The binder covered a patch of the nitrogen fixation protein NifU from Mycoplasmopsis agassizii, made up of one face of a helix, the loop after it, and two neighboring stretches of chain. All structures and effects on binding described here were computed, not measured.

Target sequence: MSSNKKYSRDEARNIIMKNYASQELENKNLNHENAHVQYSDTCADKLITTFEIENNIIKKIETNLSGCAIFKSSSKLFFKAILNKSLEEVEQLNEEYKKMIDGKDYDQNLMGILSIFDDVKKHFNRHSCAVIVSNFIDKKILKK

Starting binder, a 63-residue minibinder: SMSREERIQQAIQVLLDLMKYLMNPDEDEEEEALEARLEELMEEMTEEEKEELERRFQEILDN

Modelled complex:
């Protein structure tokens, strides 16, 4: 996941669209009775997700996503990035991700492919979509 | 009612059209309409159809 690569606009768009269309990690049987739910404060995006932690390591994530391309792609990419990571690594990634989408200086190598979402800082609606996964990680996985 | 192949082809076209507008703030209404259309099409798809859509779209992106 860590990379010193910068992504062109075309590369970023393709990665977003690939993850938007992807069925990876999807489980449409997840709902509010059997999974954790995170809503957007400002739009209709909905994140319904389960995870399993074993020995402080995230071992499994399944999700049922409804929403915009930025929301679905950032959620899937972030969930893939934290799979098989310790909670300490997850916290480090999430703090850096929040810095990035808020327009602060951040470690590009640590963000890796997630750096394609840097541009959302300029667009309120896109930022609102991109922040949902980080809120889920803080509130449901890290319990902050 | 739309056939399996027509539904997949329409969804592919929606995804291709979305690539034109993605991350362009002047095109938000078009992007939102296309995203809604994609959800509508995918709601009618079986899991196998969604996997085929993903496979075909990934091939387009890789070329």
């Amino acid at each position: 996941m860590s990379s010193n690569k910068k992504y062109s606009r075309d590369e970023a768009r393709n990665i977003i669209m690939k993850n938007y269309a992807s069925q990876e990690l999807e489980n449409k049987n997840l709902n509010h009775e059997n999974a954790h739910v995170q809503y957007s404060d400002t739009c209709a995006d909905k994140l319904i997700t389960t995870f399993e932690i074993e020995n402080n390591i995230i071992k499994k994530i399944e999700t049922n996503l409804s929403g915009c391309a930025i929301f679905k792609s950032s959620s899937k990419l972030f969930f893939k990035a934290i799979l098989n990571k310790s909670l300490e690594e997850v916290e480090q990634l999430n703090e850096e991700y929040k810095k990035m989408i808020d327009g602060k200086d951040y470690d590009q190598n640590l963000m890796g492919i997630l750096s394609i979402f840097d541009d959302v800082k300029k667009h309120f609606n896109r930022h609102s979509c991109a922040v949902i996964v980080s809120n889920f990680i803080d509130k449901k996985i890290l319990k902050k | 009612s739309m056939s399996r192949e027509e539904r997949i082809q329409q969804a592919i076209q929606v995804l291709l059209d979305l690539m034109k507008y993605l991350m362009n703030p002047d095109e938000d209404e078009e992007e939102e309409a296309l995203e809604a259309r994609l959800e509508e099409l995918m709601e009618e798809m079986t899991e196998e159809e969604k996997e085929e859509l993903e496979r075909r779209f990934q091939e387009i992106l890789d070329n």

The binder's first helix lay against the target's M17, Y20 and A21. Its second offered acidic side chains to the target's S66–A69 stretch and R126, and its third ran along K18 to Q23. Each mutant was compared with the baseline, the best design up to that point.

The first mutant was K50R+L61F, in the third helix, where K50 had touched the target's Q23 and L61 its K18. Predicted affinity worsened. The arginine kept Q23, but the phenylalanine left K18 for N14, perhaps fitting less well against the lysine's aliphatic stem.

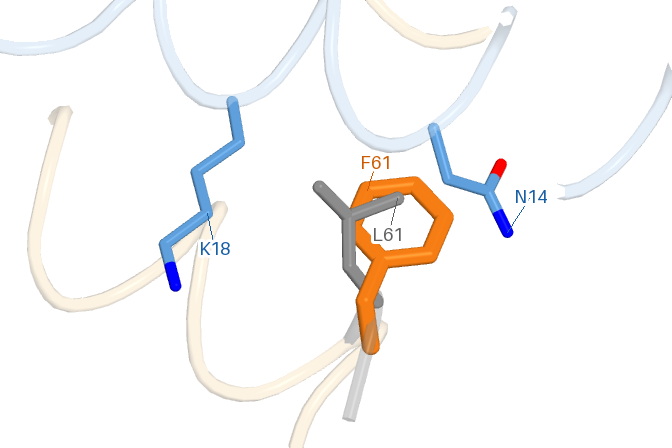
L61F beside the target's N14 and K18, with the old side chain gray, the new one orange and target residues blue. Dashes in these pictures mark polar contacts in a single prediction; a bond that most other predictions lack is treated as absent in the text.

L15N+L61Y replaced the leucine on the target's M17, Y20 and A21, and the one on K18. This binder was a far weaker predicted hit, and could not be placed with confidence. A polar amide on that hydrophobic patch was a plausible cause, though the tyrosine may have contributed.

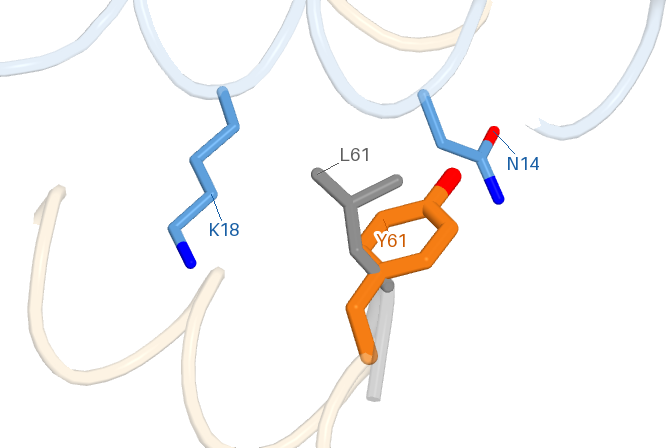
L61Y, laid onto the earlier pose, near the target's N14 and K18.

In M19Y+Q58E, the methionine had rested on the target's R13 and M17, and the glutamine on K18. Modelled binding was worse than the baseline's. Y19 added a hydrogen bond to N14 and E58 stayed on K18, but the binder's L15 and L18 both lost M17. The large ring may have disturbed their packing.

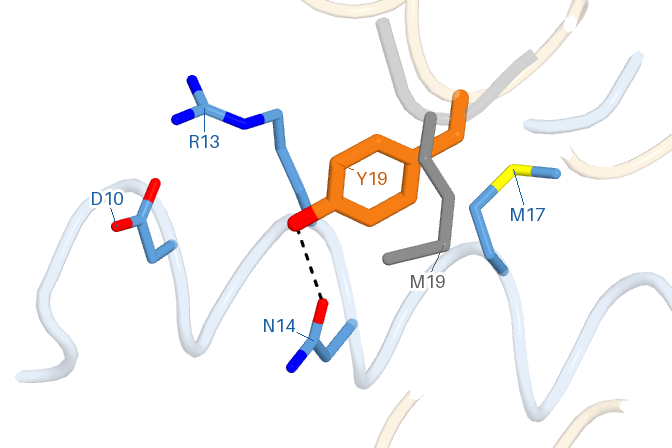
M19Y with the target's D10, R13, N14 and M17.

F57L+Q58W changed neighbors that had touched the target's M17 and A21, and K18, respectively. Computed affinity fell. W58 hydrogen-bonded to the K18 backbone, but L57 only grazed the surface and the binder's L15 lost A21. Leucine was probably too small to stand in for the ring.

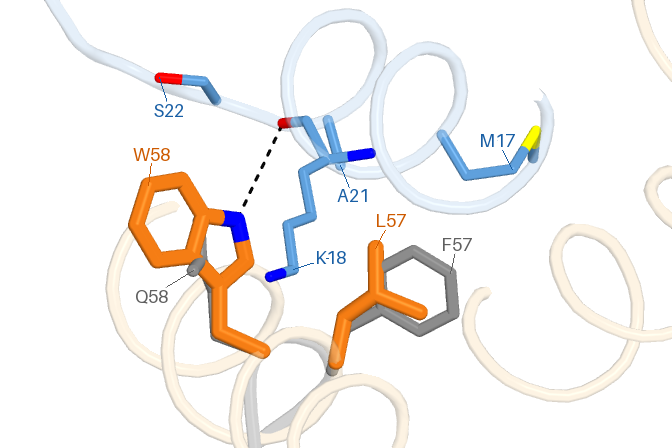
F57L and Q58W with the target's M17, K18, A21 and S22.

M23G+E47Q removed a loop side chain from the target's D119 and neutralized a glutamate that had brushed Q23 and K28. The result was a comparable predicted hit, and the baseline stayed. G23 just skimmed R126, and Q47 skimmed Q23, suggesting that neither original side chain mattered much.

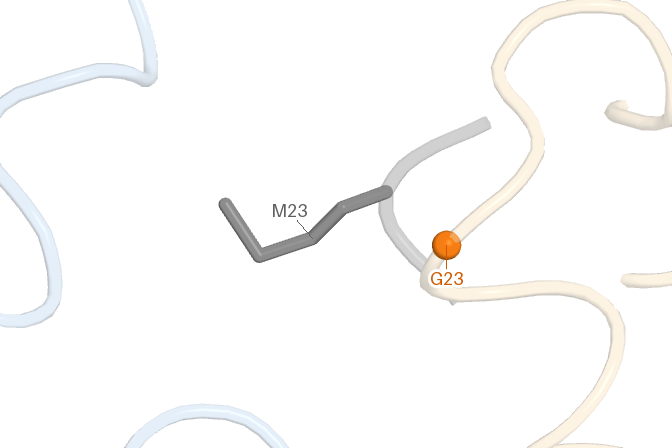
M23G, with the old binder laid onto the new pose and no target residue near enough to draw.

In N24Y+E35M, the asparagine had hardly reached the target's R126, while the glutamate had touched C68 and hydrogen-bonded to the A69 backbone. Predicted binding was far worse. Y24 found no stable partner, and M35 lay on G67 and C68 without the hydrogen bond. The binder's E31 also lost R126, and L15 and L18 lost M17, so the damage seemed to spread.

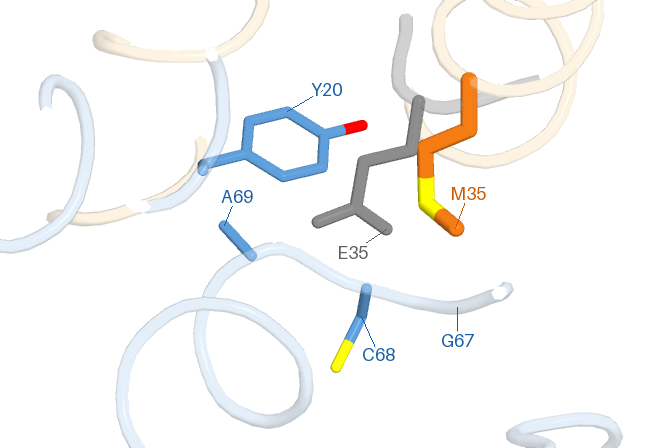
E35M with the target's Y20, G67, C68 and A69.

E35Y+E54S changed that glutamate again, along with E54, which had hydrogen-bonded to the target's S22 and the Q23 backbone. Modelled affinity declined. Y35 kept the A69 bond and added packing on Y20, but S54 bonded to the A21 backbone instead, probably too short to reach the old partners. The binder's L15 and L18 again left M17.

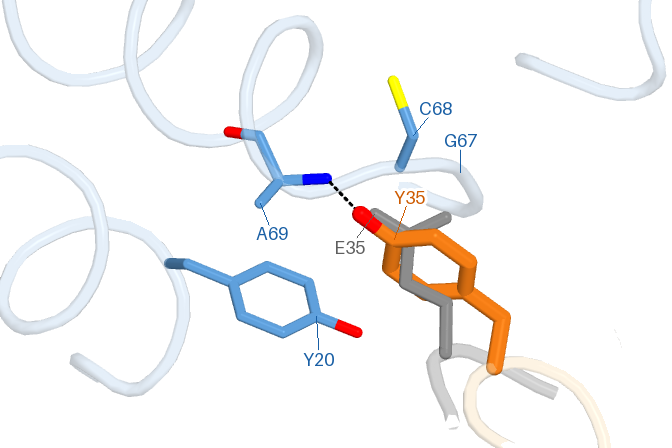
E35Y with the target's Y20, G67, C68 and A69.

M19H+E51L replaced the methionine on the target's R13 and M17 and a glutamate at the fringe of Q23. It was a stronger predicted hit and became the baseline. H19 kept both contacts and hydrogen-bonded to N14, while L51 settled against Q23. Tyrosine had also reached N14, but the smaller histidine did so with the neighboring M17 packing intact. That may have helped, although the credit could not be divided between the substitutions.

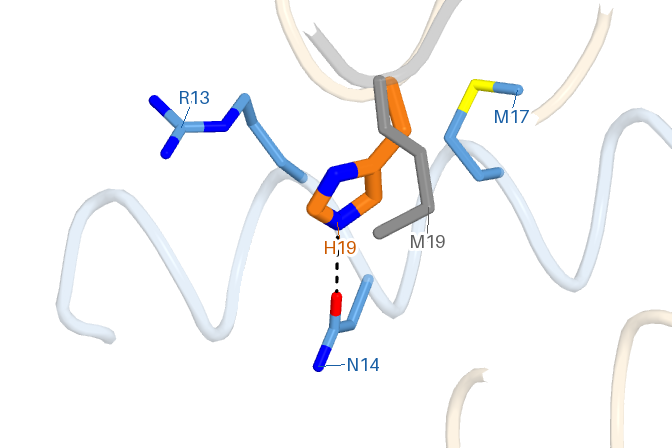
M19H with the target's R13, N14 and M17.

In L18F+D28L, the leucine had lain on the target's M17 and Y20, and the aspartate had paired with R126. Computed binding was much worse than the new baseline's. F18 extended to A69, but L28 could form no salt bridge, and the binder's E39 lost its bonds to S66 and G67. Both lost charge and added bulk were plausible causes.

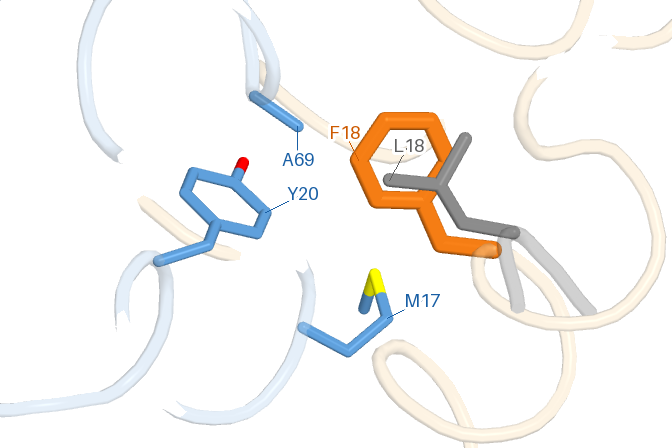
L18F with the target's M17, Y20 and A69.

L51F+E54K altered the leucine on the target's Q23 and the glutamate bonded to S22 and Q23. Predicted affinity dropped sharply. F51 held no lasting contact, and K54 touched S22 without either hydrogen bond, as might be expected when a donor replaces an acceptor.

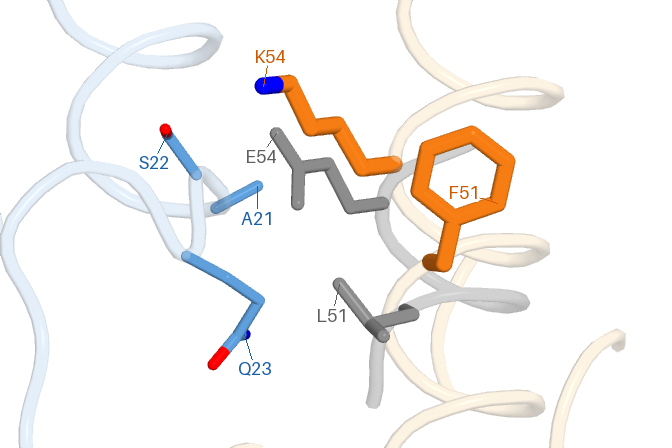
E54K and L51F with the target's A21, S22 and Q23.

K50F+L61I returned to the residues on the target's Q23 and K18. This was a much weaker predicted hit. F50 reached both Q23 and K28, and I61 both N14 and K18, while the binder's H19 lost its packing on R13. The contacts did not explain so large a loss.

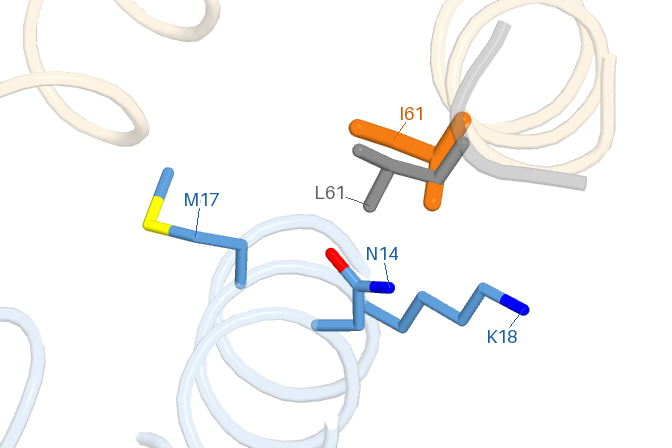
L61I with the target's N14, M17 and K18.

E31D+L61F shortened a salt-bridge partner of the target's R126 and enlarged the leucine on K18. Modelled binding was far below the baseline's. D31 kept the charge but made no steady contact, apparently lacking the reach, and F61 again moved to N14.

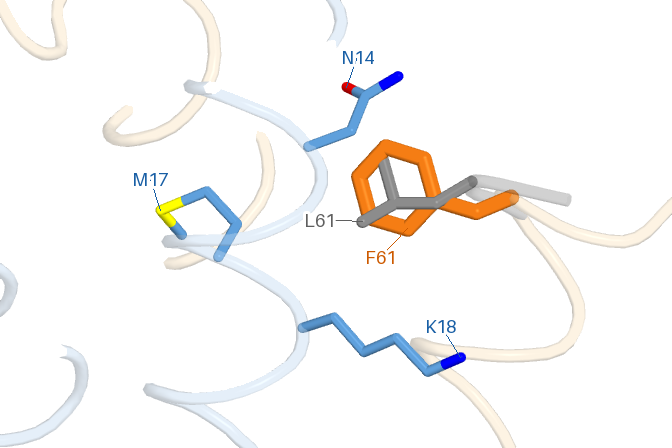
L61F with the target's N14, M17 and K18.

In L22W+E54Q, the loop leucine had nestled against the target's R13, I16 and M17, and the glutamate had bonded to S22 and Q23. Computed affinity worsened greatly. W22 spread onto A69, I70 and R126 but left M17, as did the binder's L15, and Q54 lost the S22 hydrogen bond. The indole may have been too large for the site.

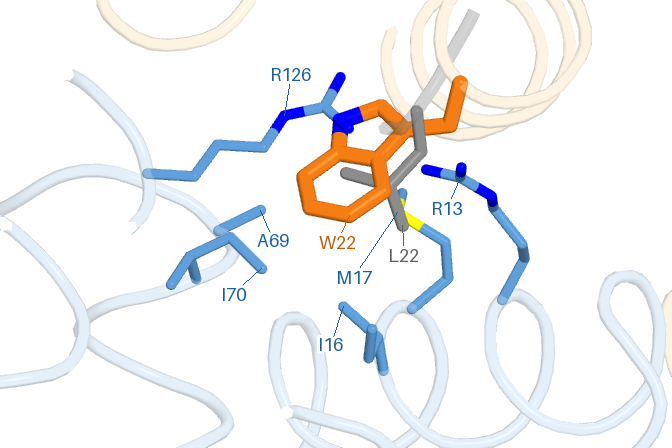
L22W with the target's R13, I16, M17, A69, I70 and R126.

L18I+K50L changed the leucine on the target's M17 and Y20 and the lysine on Q23. It was a stronger predicted hit, and both substitutions joined the baseline. I18 kept the same partners, L50 touched K28 as well as Q23, and the binder's M23 and D28 gained V120 and N125. Removing a positive charge near K28 may have helped, but the phenylalanine mutant had done that too, so shape or the partner substitutions presumably mattered.

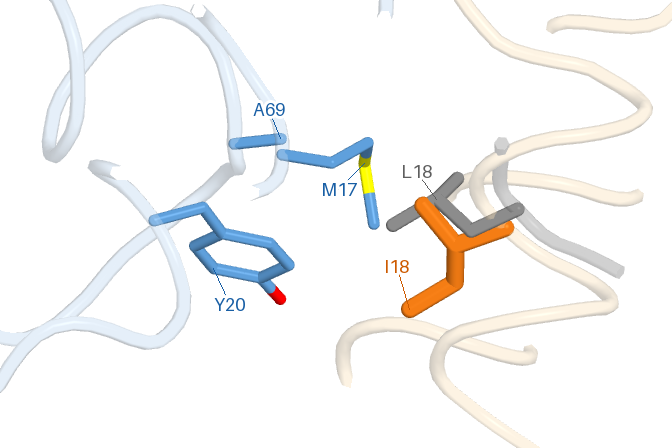
L18I with the target's M17, Y20 and A69.

L22W+L50V replaced the leucine on the target's R13, I16 and M17 and the new one on Q23 and K28. Predicted binding was far worse. W22 again reached A69, I70 and R126, this time leaving both I16 and M17, and the shorter V50 lost K28. The repeat strengthened the suspicion that tryptophan did not fit.

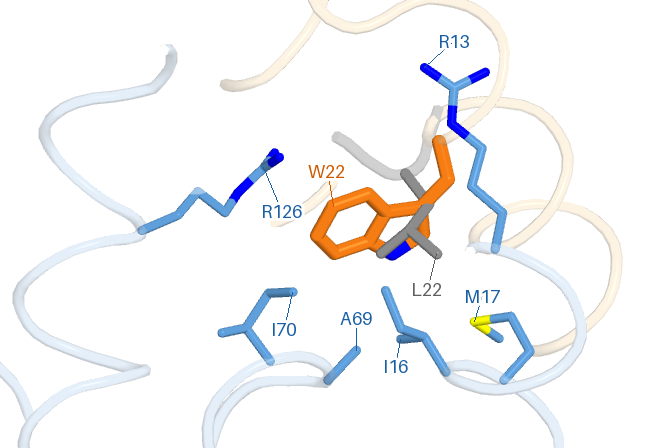
L22W with the target's R13, I16, M17, A69, I70 and R126.

L15I+F57N changed two residues that had shared the target's M17 and A21, with L15 also on Y20. Modelled affinity fell steeply. I15 made only glancing contact, and N57 touched A21 and bonded to the M17 backbone. That bond was probably poor compensation for the lost hydrophobic cover.

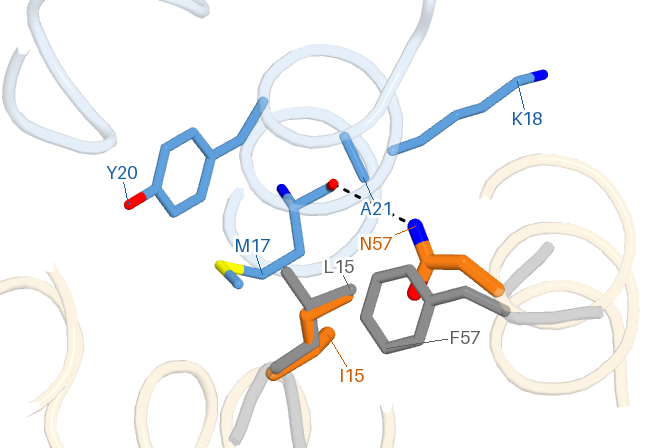
F57N and L15I with the target's M17, K18, Y20 and A21.

In M23G+E44L, the methionine had by then lain on the target's I70, D119 and V120, while the glutamate had no regular partner. The predicted hit was on par with the baseline, which was kept. G23 made a backbone hydrogen bond to R9, L44 stayed clear of the target, and the binder's L22 gained F124. The loop seemed able to offset the missing side chain.

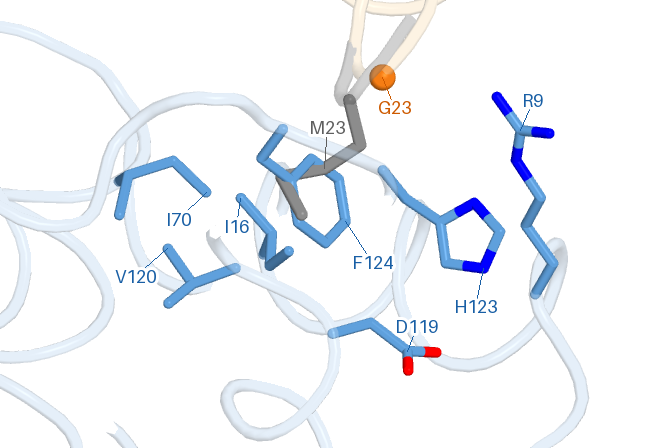
M23G with the target's R9, I16, I70, D119, V120, H123 and F124.

L22N+L61I replaced the leucine on the target's R13, I16 and M17 and the one on K18. Computed binding was far worse, and no reliable pose emerged. Asparagine probably suited the hydrophobic site poorly, though L61I had also appeared in an earlier large loss.

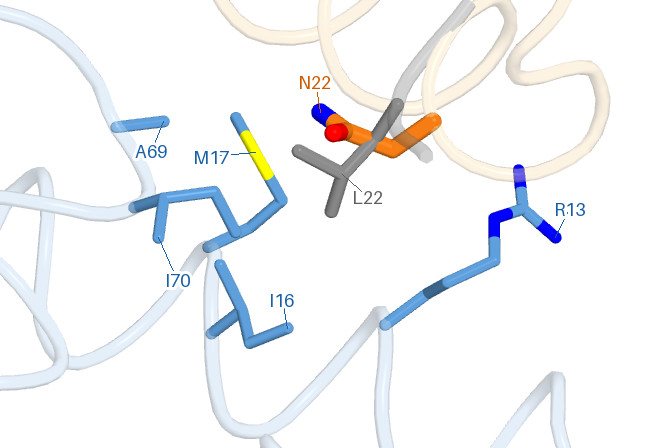
L22N, laid onto the earlier pose, with the target's R13, I16, M17, A69 and I70.

The best design overall carried L18I+M19H+K50L+E51L. It was predicted to bind far better than the start, with a confidently modelled interface.

Final binder: SMSREERIQQAIQVLLDIHKYLMNPDEDEEEEALEARLEELMEEMTEEELLELERRFQEILDN

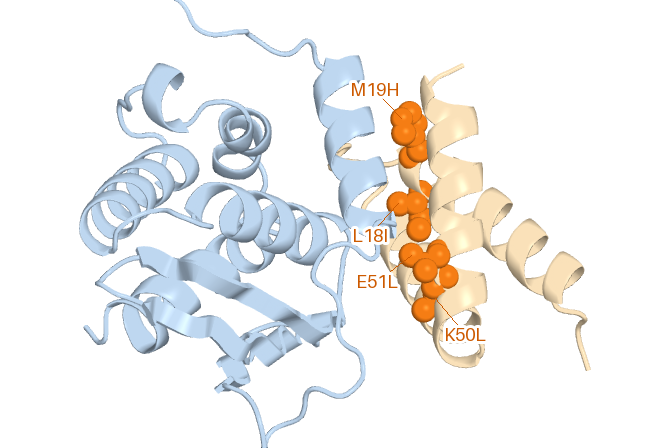
The final complex, with the target pale blue, the binder pale orange and side chains that differ from the start as orange spheres.

Since substitutions always came in pairs, the preferences at single positions remained inferences. The predictions favored close hydrophobic cover of the target's I16, M17, Y20 and A21, supplied by the binder's L15, I18, L22 and F57, with H19 bonding to N14 alongside. At the edges they favored leucines at binder positions 50 and 51 against Q23, the former also reaching K28, and at 61 against K18. They also favored keeping the binder's acids: D28 and E31 for R126, E35 and the untested E39 for the S66–A69 stretch, and E54 for S22 and Q23. The side chain at binder position 23 appeared dispensable. The predictions went against mutants that put asparagine on the hydrophobic patch, shortened or neutralized those acids, or introduced large aromatic rings, even when the rings touched more of the target.